Editing a minibinder against a tetratricopeptide repeat protein

The target is a tetratricopeptide repeat protein, or possibly one domain of it. Its binding site is a mostly helical surface with a mixture of charged, polar and hydrophobic side chains.

Target sequence: MKRTLLKTIALGSFLTCSAAAMADQSDYKLMVIEDSVAAAPEFEQPFNSCALNVESKNYTEAEAICTQAIALLKESRGPRLKVRELTSFALSNRGVARMMAKKDTAGLSDLYEAYQISKNSLVSHNLTRAKEDLSL

Starting minibinder, 78 residues: MDAELLAEKIPELVKDFGFAEHDLFAFVYMIKRLAKTGEVTEDDKEFLAKIEAYVEANGGKLPKEVLEIIEEVRKVLA

This is the structural model for those sequences.
């Protein structure tokens, strides 16, 4: 894994011109890997497939696929900081899948773990949104 | 002490027993939801099994208050 490009996808965003700022803050966000320079690592396909299945509202399939991506990331021999960042994003994507499927407890656990691994803005946003949804 | 207040104390009560913090955070939420609304989902049983694994890993030697609330959750989810 020589270079990884990442793209954020805003899930279920409804924007009107007059209310765009509030809607942007409330939506869960997903991460995808856009382009690899070399042969794609084994985790890339399930990592991206998870995010696409969440977007398509296939939450049970997304959960299974993200679990596969997380397992492959744990076995990855790539750069340690990059693998840790991607693991955080994969957990966040699975957490979103679980939250959207009303698996609140498992989803909250995933988002909190993702935040503990990497306190990036996407994961922080998703954890905050989940806390708001659950009145925490 | 009511269940919601006890739930908030669980992380401190088990701080030396090897619980992952993210699992404790979610377990506190589960207890509060069950106490406040009684709402149960099928994935709650799966999550409780994760908590039970921590109990087994510690040989069942957790603080009494924690074991009691785990038993109450088990009864609610039964």
């Amino acid at each position: 894994m020589k270079r990884t490009l990442l793209k954020t996808i805003a899930l279920g965003s409804f924007l009107t011109c007059s209310a765009a700022a509030m809607a942007d803050q409330s939506d869960y966000k997903l991460m995808v890997i856009e382009d690899s320079v070399a042969a794609a690592p084994e985790f890339e396909q399930p990592f991206n497939s998870c995010a696409l299945n969440v977007e398509s509202k296939n939450y049970t399939e997304a959960e299974a696929i993200c679990t596969q991506a997380i397992a492959l990331l744990k076995e990855s021999r790539g750069p340690r900081l990059k693998v840790r960042e991607l693991t955080s994003f994969a957990l966040s994507n699975r957490g979103v899948a679980r939250m959207m499927a009303k698996k609140d407890t498992a989803g909250l656990s995933d988002l909190y773990e993702a935040y503990q691994i990497s306190k990036n803005s996407l994961v922080s946003h998703n954890l905050t949104r989940a806390k708001e949804d659950l009145s925490l | 002490m009511d269940a919601e207040l006890l739930a908030e104390k669980i992380p401190e009560l088990v701080k030396d027993f090897g619980f992952a913090e993210h699992d404790l955070f979610a377990f506190v939420y589960m207890i509060k939801r069950l106490a406040k609304t009684g709402e149960v989902t099928e994935d709650d049983k799966e999550f409780l099994a994760k908590i039970e694994a921590y109990v087994e890993a510690n040989g069942g030697k957790l603080p009494k208050e924690v074991l009691e609330i785990i038993e109450e959750v088990r009864k609610v989810l039964a």

At the start, the binder's second helix lies along the target helix that runs through D104, T105, L108, S109, Y112, E113 and Q116, and also touches target K131, L134 and L136. The binder's third helix meets target T105 and the neighboring loop at K103. All structures and outcomes here come from calculation, not experiment. Each variant is made from the best design so far, called the current lead, and compared with it.

Variant 1. What happens when the starting binder receives Y29L?

Prediction: The modelled interface deteriorates sharply. Binder Y29, in the second helix, hydrogen bonds to target D104 and rests against target D104, T105, L108, L134 and L136. With leucine, no reliable binding arrangement emerges. Leucine is hydrophobic too, but probably cannot replace a broad ring tipped with a hydroxyl. The starting design remains the current lead.

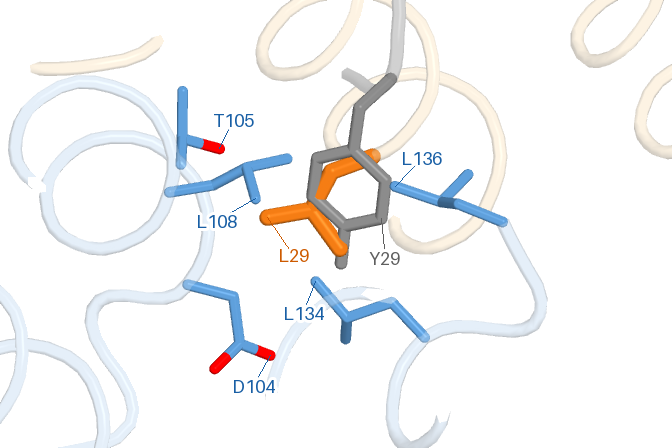
Y29L near target D104, T105, L108, L134 and L136, with the old side chain gray, the new one orange and target residues blue. These views use one predicted model apiece and draw its polar contacts as dashes; some don't hold up in repeat predictions, and the text doesn't count them.

Variant 2. How do A26N and M30T, both in the second helix, fare together?

Prediction: The pair is strongly disfavored by the calculation. Binder A26 sits against target T105 and S109, while binder M30 only grazes T105. The variant cannot be placed with confidence. Asparagine may crowd the space that alanine fits, though the two edits cannot be judged separately. Neither is kept.

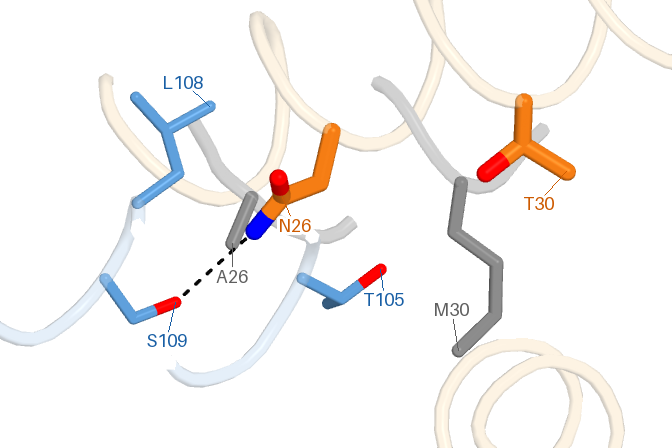
A26N and M30T beside target T105, L108 and S109.

Variant 3. What follows from F25L in the second helix and D43F in the third?

Prediction: The predicted affinity rises. Binder F25 touches target L108, Y112 and K131, whereas the smaller leucine retains only Y112. Binder D43 touches target K103, and phenylalanine reaches K102 as well, plausibly lying against the lysines' hydrocarbon stems.

Elsewhere, salt bridges form from binder R33 to target D104 and from binder E46 to target K103. The gains apparently outweigh binder Y29 losing target T105 and binder D44 approaching the like charge of target D104. Neither edit can take sole credit, and both enter the current lead.

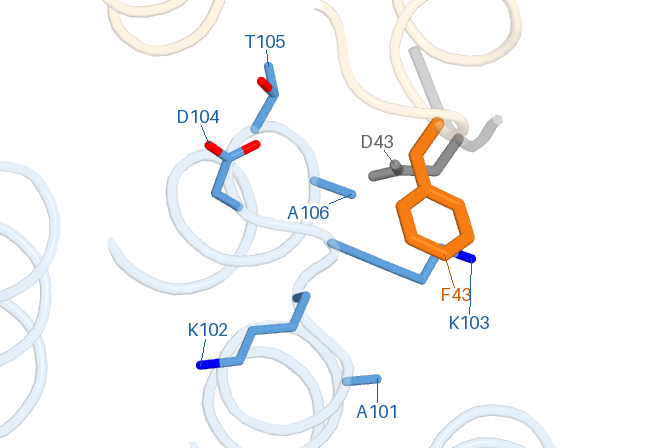
D43F beside the target stretch from A101 to A106, including K102 and K103.

Variant 4. What does L6F do in the binder's first helix?

Prediction: The predicted effect is about neutral. Neither leucine nor phenylalanine holds a steady contact with the target here, so the larger ring seems to have nothing to add. The edit is not kept.

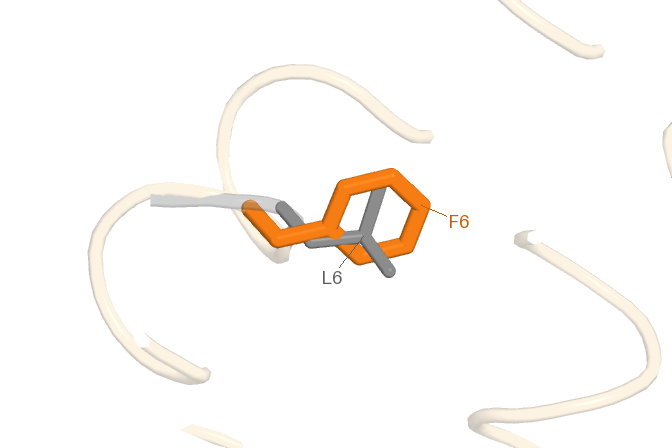
L6F, with no target residue near enough to draw.

Variant 5. How does the binder respond to H22Y with E46H?

Prediction: This variant is inferior by the score. In the second helix, tyrosine preserves the packing of binder H22 against target Y112 and E113 and adds a hydrogen bond to E113. In the third, histidine gives up the salt bridge from binder E46 to target K103 and finds no lasting replacement. Losing that charge pair may cost more than the new bond supplies, but neither edit is tested alone. Both are dropped.

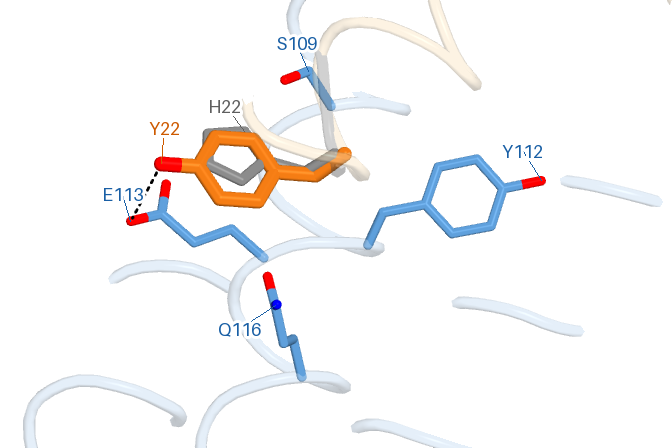
H22Y with target S109, Y112, E113 and Q116.

Variant 6. What is the effect of A26Q alone?

Prediction: The predicted affinity falls steeply. The methyl group of binder A26 lies against target T105 and S109, and with glutamine the model finds no convincing complex. A longer, polar side chain probably does not fit where the helices come so close, which would also account for variant 2. Alanine stays.

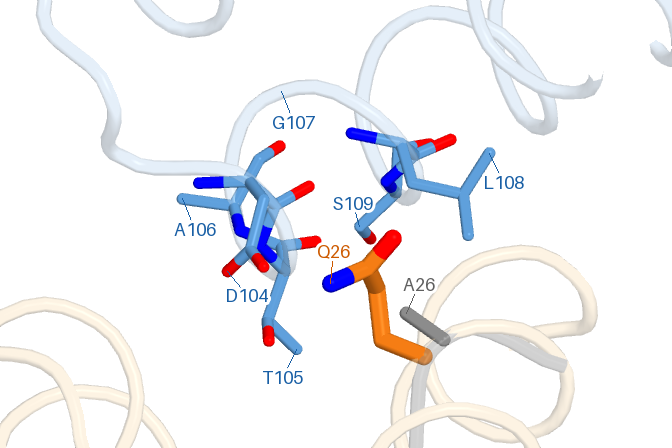
A26Q laid onto the earlier design's pose, beside target D104 through S109.

Variant 7. Where do H22R and M30Q leave the design?

Prediction: The predicted effect is strongly negative. In the current lead, binder H22 lies against target Y112 and E113, and binder M30 against target T105. Arginine could in principle pair with the glutamate, but the variant's placement is too uncertain to show any contacts. Losing the ring at one position or adding polarity at the other could be responsible. Neither edit is retained.

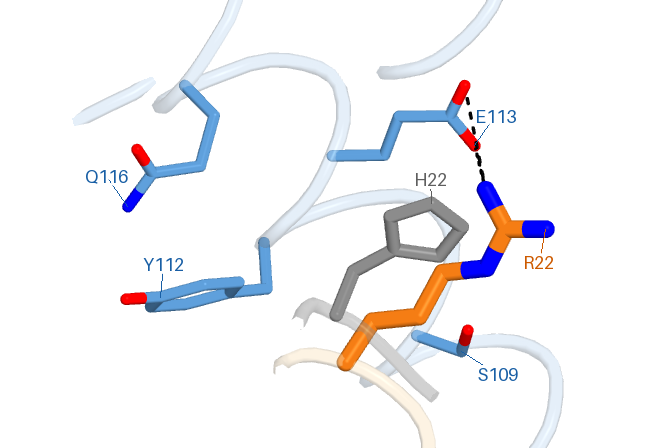
H22R near target S109, Y112, E113 and Q116.

Variant 8. What comes of M30L by itself?

Prediction: The edit is favored by the calculation. Leucine touches target T105 just as methionine does, and binder Y29 regains its own contact with that threonine. Meanwhile binder R33 loses a hydrogen bond to target T105, and binder F47 loses target A106 and S109. This mixed exchange does not clearly explain the gain, although the less flexible leucine may seat better. M30L joins F25L and D43F in the current lead.

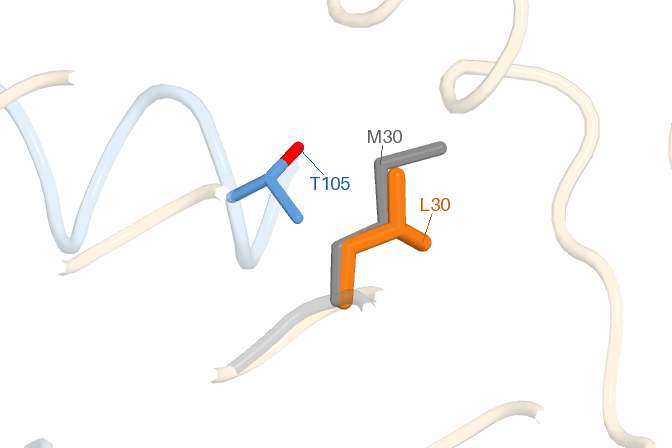
M30L next to target T105.

Variant 9. How does Y29M perform alongside F47Q?

Prediction: The pair is far inferior by the score. Methionine cannot reproduce the hydroxyl bond from binder Y29 to target D104, and has no ring to lay against target L108, L134 and L136. In the third helix, glutamine replaces a ring that touches target T105. No dependable complex results. The loss of tyrosine may be enough, as in variant 1, so the share of F47Q is unknown. Both edits are discarded.

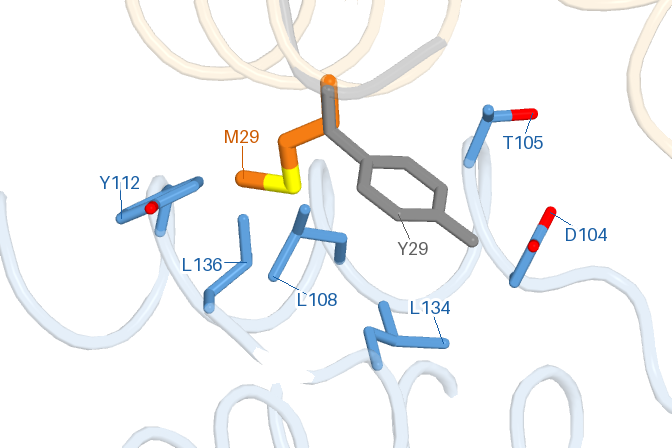
Y29M laid onto the earlier design's pose, among target D104, T105, L108, Y112, L134 and L136.

Variant 10. What if H22D is combined with F43D, which restores the original aspartate?

Prediction: The modelled interface deteriorates. Binder H22 hydrogen bonds to target S109 and touches target Y112 and E113. Aspartate bonds to target Q116 instead, loses Y112 and sets its negative charge against that of E113. Binder D43 keeps target K103 but loses K102.

The contact of binder L30 with target T105 and the salt bridge from binder R33 to target D104 also disappear. In return, binder L25 and A26 reach target L108, and binder D44 is no longer close to target D104. Repulsion at target E113 and lost packing plausibly both contribute. The current lead stands.

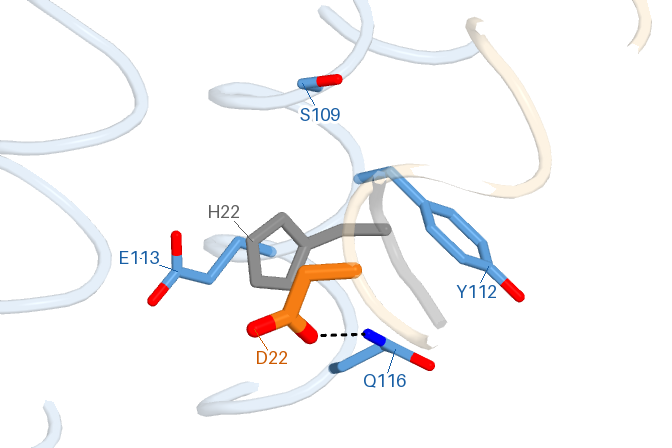
H22D facing target S109, Y112, E113 and Q116.

Variant 11. How does L6F behave now that the binder carries M30L?

Prediction: The predicted affinity is essentially unchanged. As before, neither side chain at this first-helix position engages the target consistently. The current lead keeps leucine.

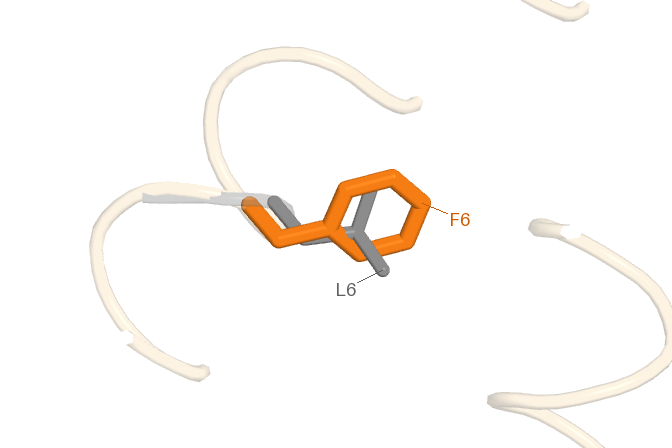
L6F in the binder, with no target residue within drawing distance.

Variant 12. What results from H22I together with F47P?

Prediction: The combination is heavily disfavored by the calculation. Isoleucine lacks the polar ring with which binder H22 bonds to target S109 and meets target Y112 and E113. Proline removes the ring that binder F47 rests on target T105, and may distort the third helix because it has no backbone amide hydrogen. Without a trustworthy bound structure, these causes cannot be separated. Neither edit goes forward.

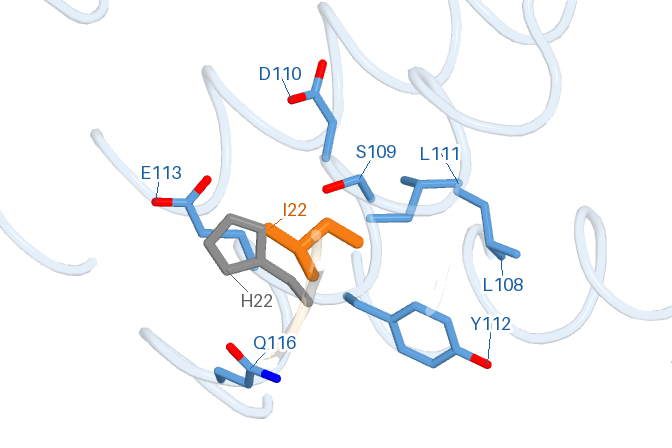
H22I laid onto the earlier design's pose, near target residues including S109, Y112, E113 and Q116.

Variant 13. What does the single edit F43M do?

Prediction: There is a large fall in predicted affinity. Binder F43 touches both target K102 and K103, while methionine reaches only K103. A flat, rigid ring may span the loop in a way that neither methionine nor aspartate can. The lost contact alone does not explain why the fall is larger than in variant 10. Phenylalanine stays.

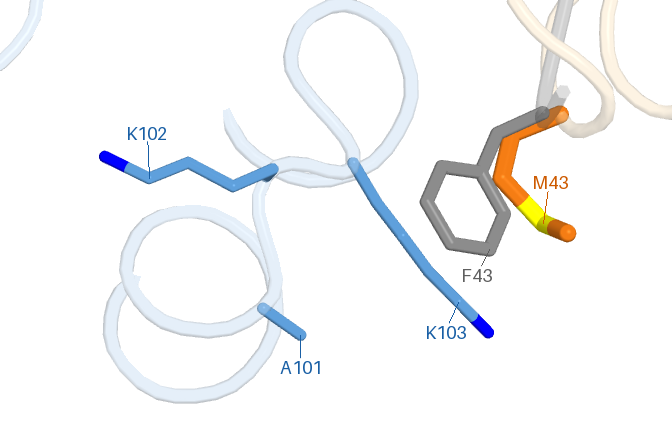
F43M beside target A101, K102 and K103.

Variant 14. And if F43M is accompanied by E21D in the second helix?

Prediction: Again the predicted effect is strongly negative. Binder E21 hydrogen bonds to target Q116, and aspartate offers the same charge with less reach. The variant has no reliable placement, so the fate of that bond is unknown. F43M is damaging by itself and could account for the result. Both edits are set aside.

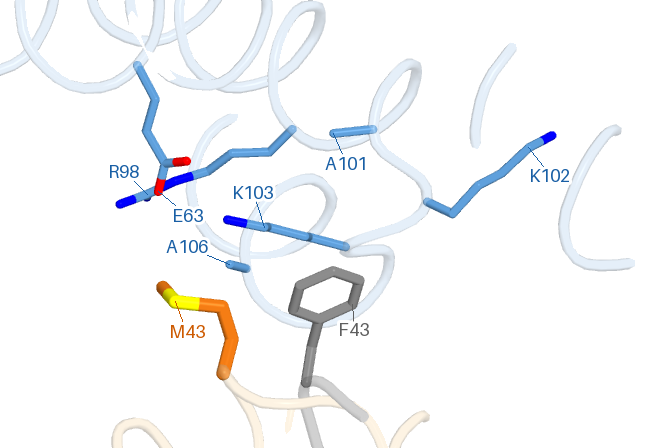
F43M with target E63, R98, A101, K102, K103 and A106.

Variant 15. How does K9F, in the binder's first helix, affect the design?

Prediction: This variant is superior by the score. Neither the lysine nor the phenylalanine makes a persistent contact with the target, so the contacts do not explain the gain. An effect on the binder's own packing is possible but unproven. K9F is carried into the current lead.

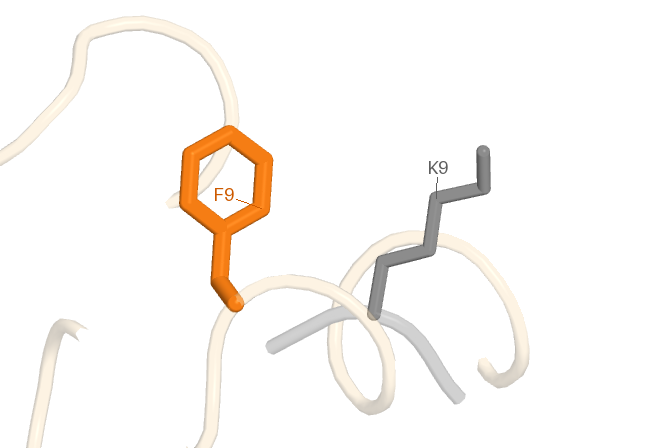
K9F with the old binder laid onto the new pose and no target residue close enough to draw.

Variant 16. What happens with A26I?

Prediction: The modelled interface deteriorates greatly. Isoleucine keeps alanine's contacts with target T105 and S109 and adds target L108 and Y112, but the binder shifts. Binder F43 now touches target T105 and A106, and binder D44 hydrogen bonds to T105. However, binder E21 loses its bond to target Q116, and binder H22 loses both its bond to target S109 and its packing on target E113. Taken with asparagine and glutamine, this suggests that bulk is the difficulty, whether polar or hydrophobic. The edit is rejected.

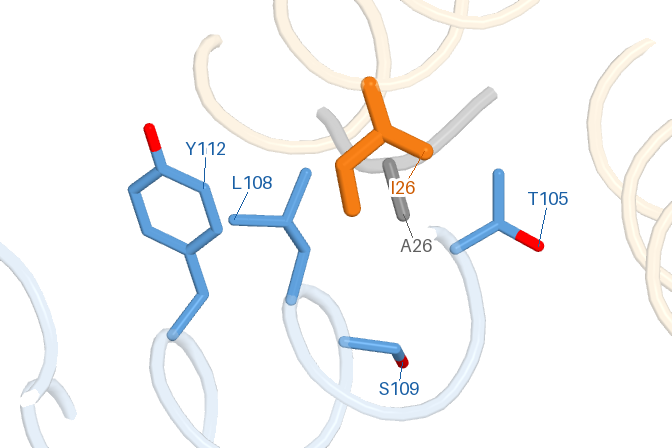
A26I against target T105, L108, S109 and Y112.

The best design overall is variant 15, which carries K9F, F25L, M30L and D43F. It is far superior to the start by the score, and its interface is predicted with confidence.

Final sequence: MDAELLAEFIPELVKDFGFAEHDLLAFVYLIKRLAKTGEVTEFDKEFLAKIEAYVEANGGKLPKEVLEIIEEVRKVLA

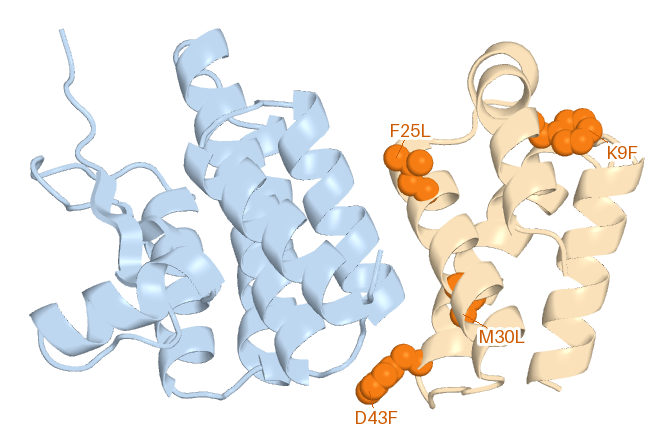
The whole final complex, with the target pale blue, the binder pale orange and the side chains that differ from the start as orange spheres.

Against this target, the predictions favor a binder whose second helix fits closely, with a small alanine at 26 against target T105 and S109, and a tyrosine at 29 that bonds to target D104 while covering target L108, L134 and L136. Leucine is preferred to methionine at binder position 30. Histidine at 22 appears to suit target S109, Y112 and E113, although its replacements all come paired with other edits. Binder E21, D23, L25 and R33 complete this face, meeting target Q116, S109, Y112 and D104 respectively.

On the binder's third helix, the predictions favor phenylalanine at 43 across target K102 and K103 and, less certainly, glutamate at 46 for target K103 and phenylalanine at 47 for target T105. Away from the interface they favor phenylalanine at binder position 9, for reasons that remain unclear. They argue most clearly against enlarging binder A26 or exchanging the rings at 29 and 43 for nonaromatic side chains, even hydrophobic ones.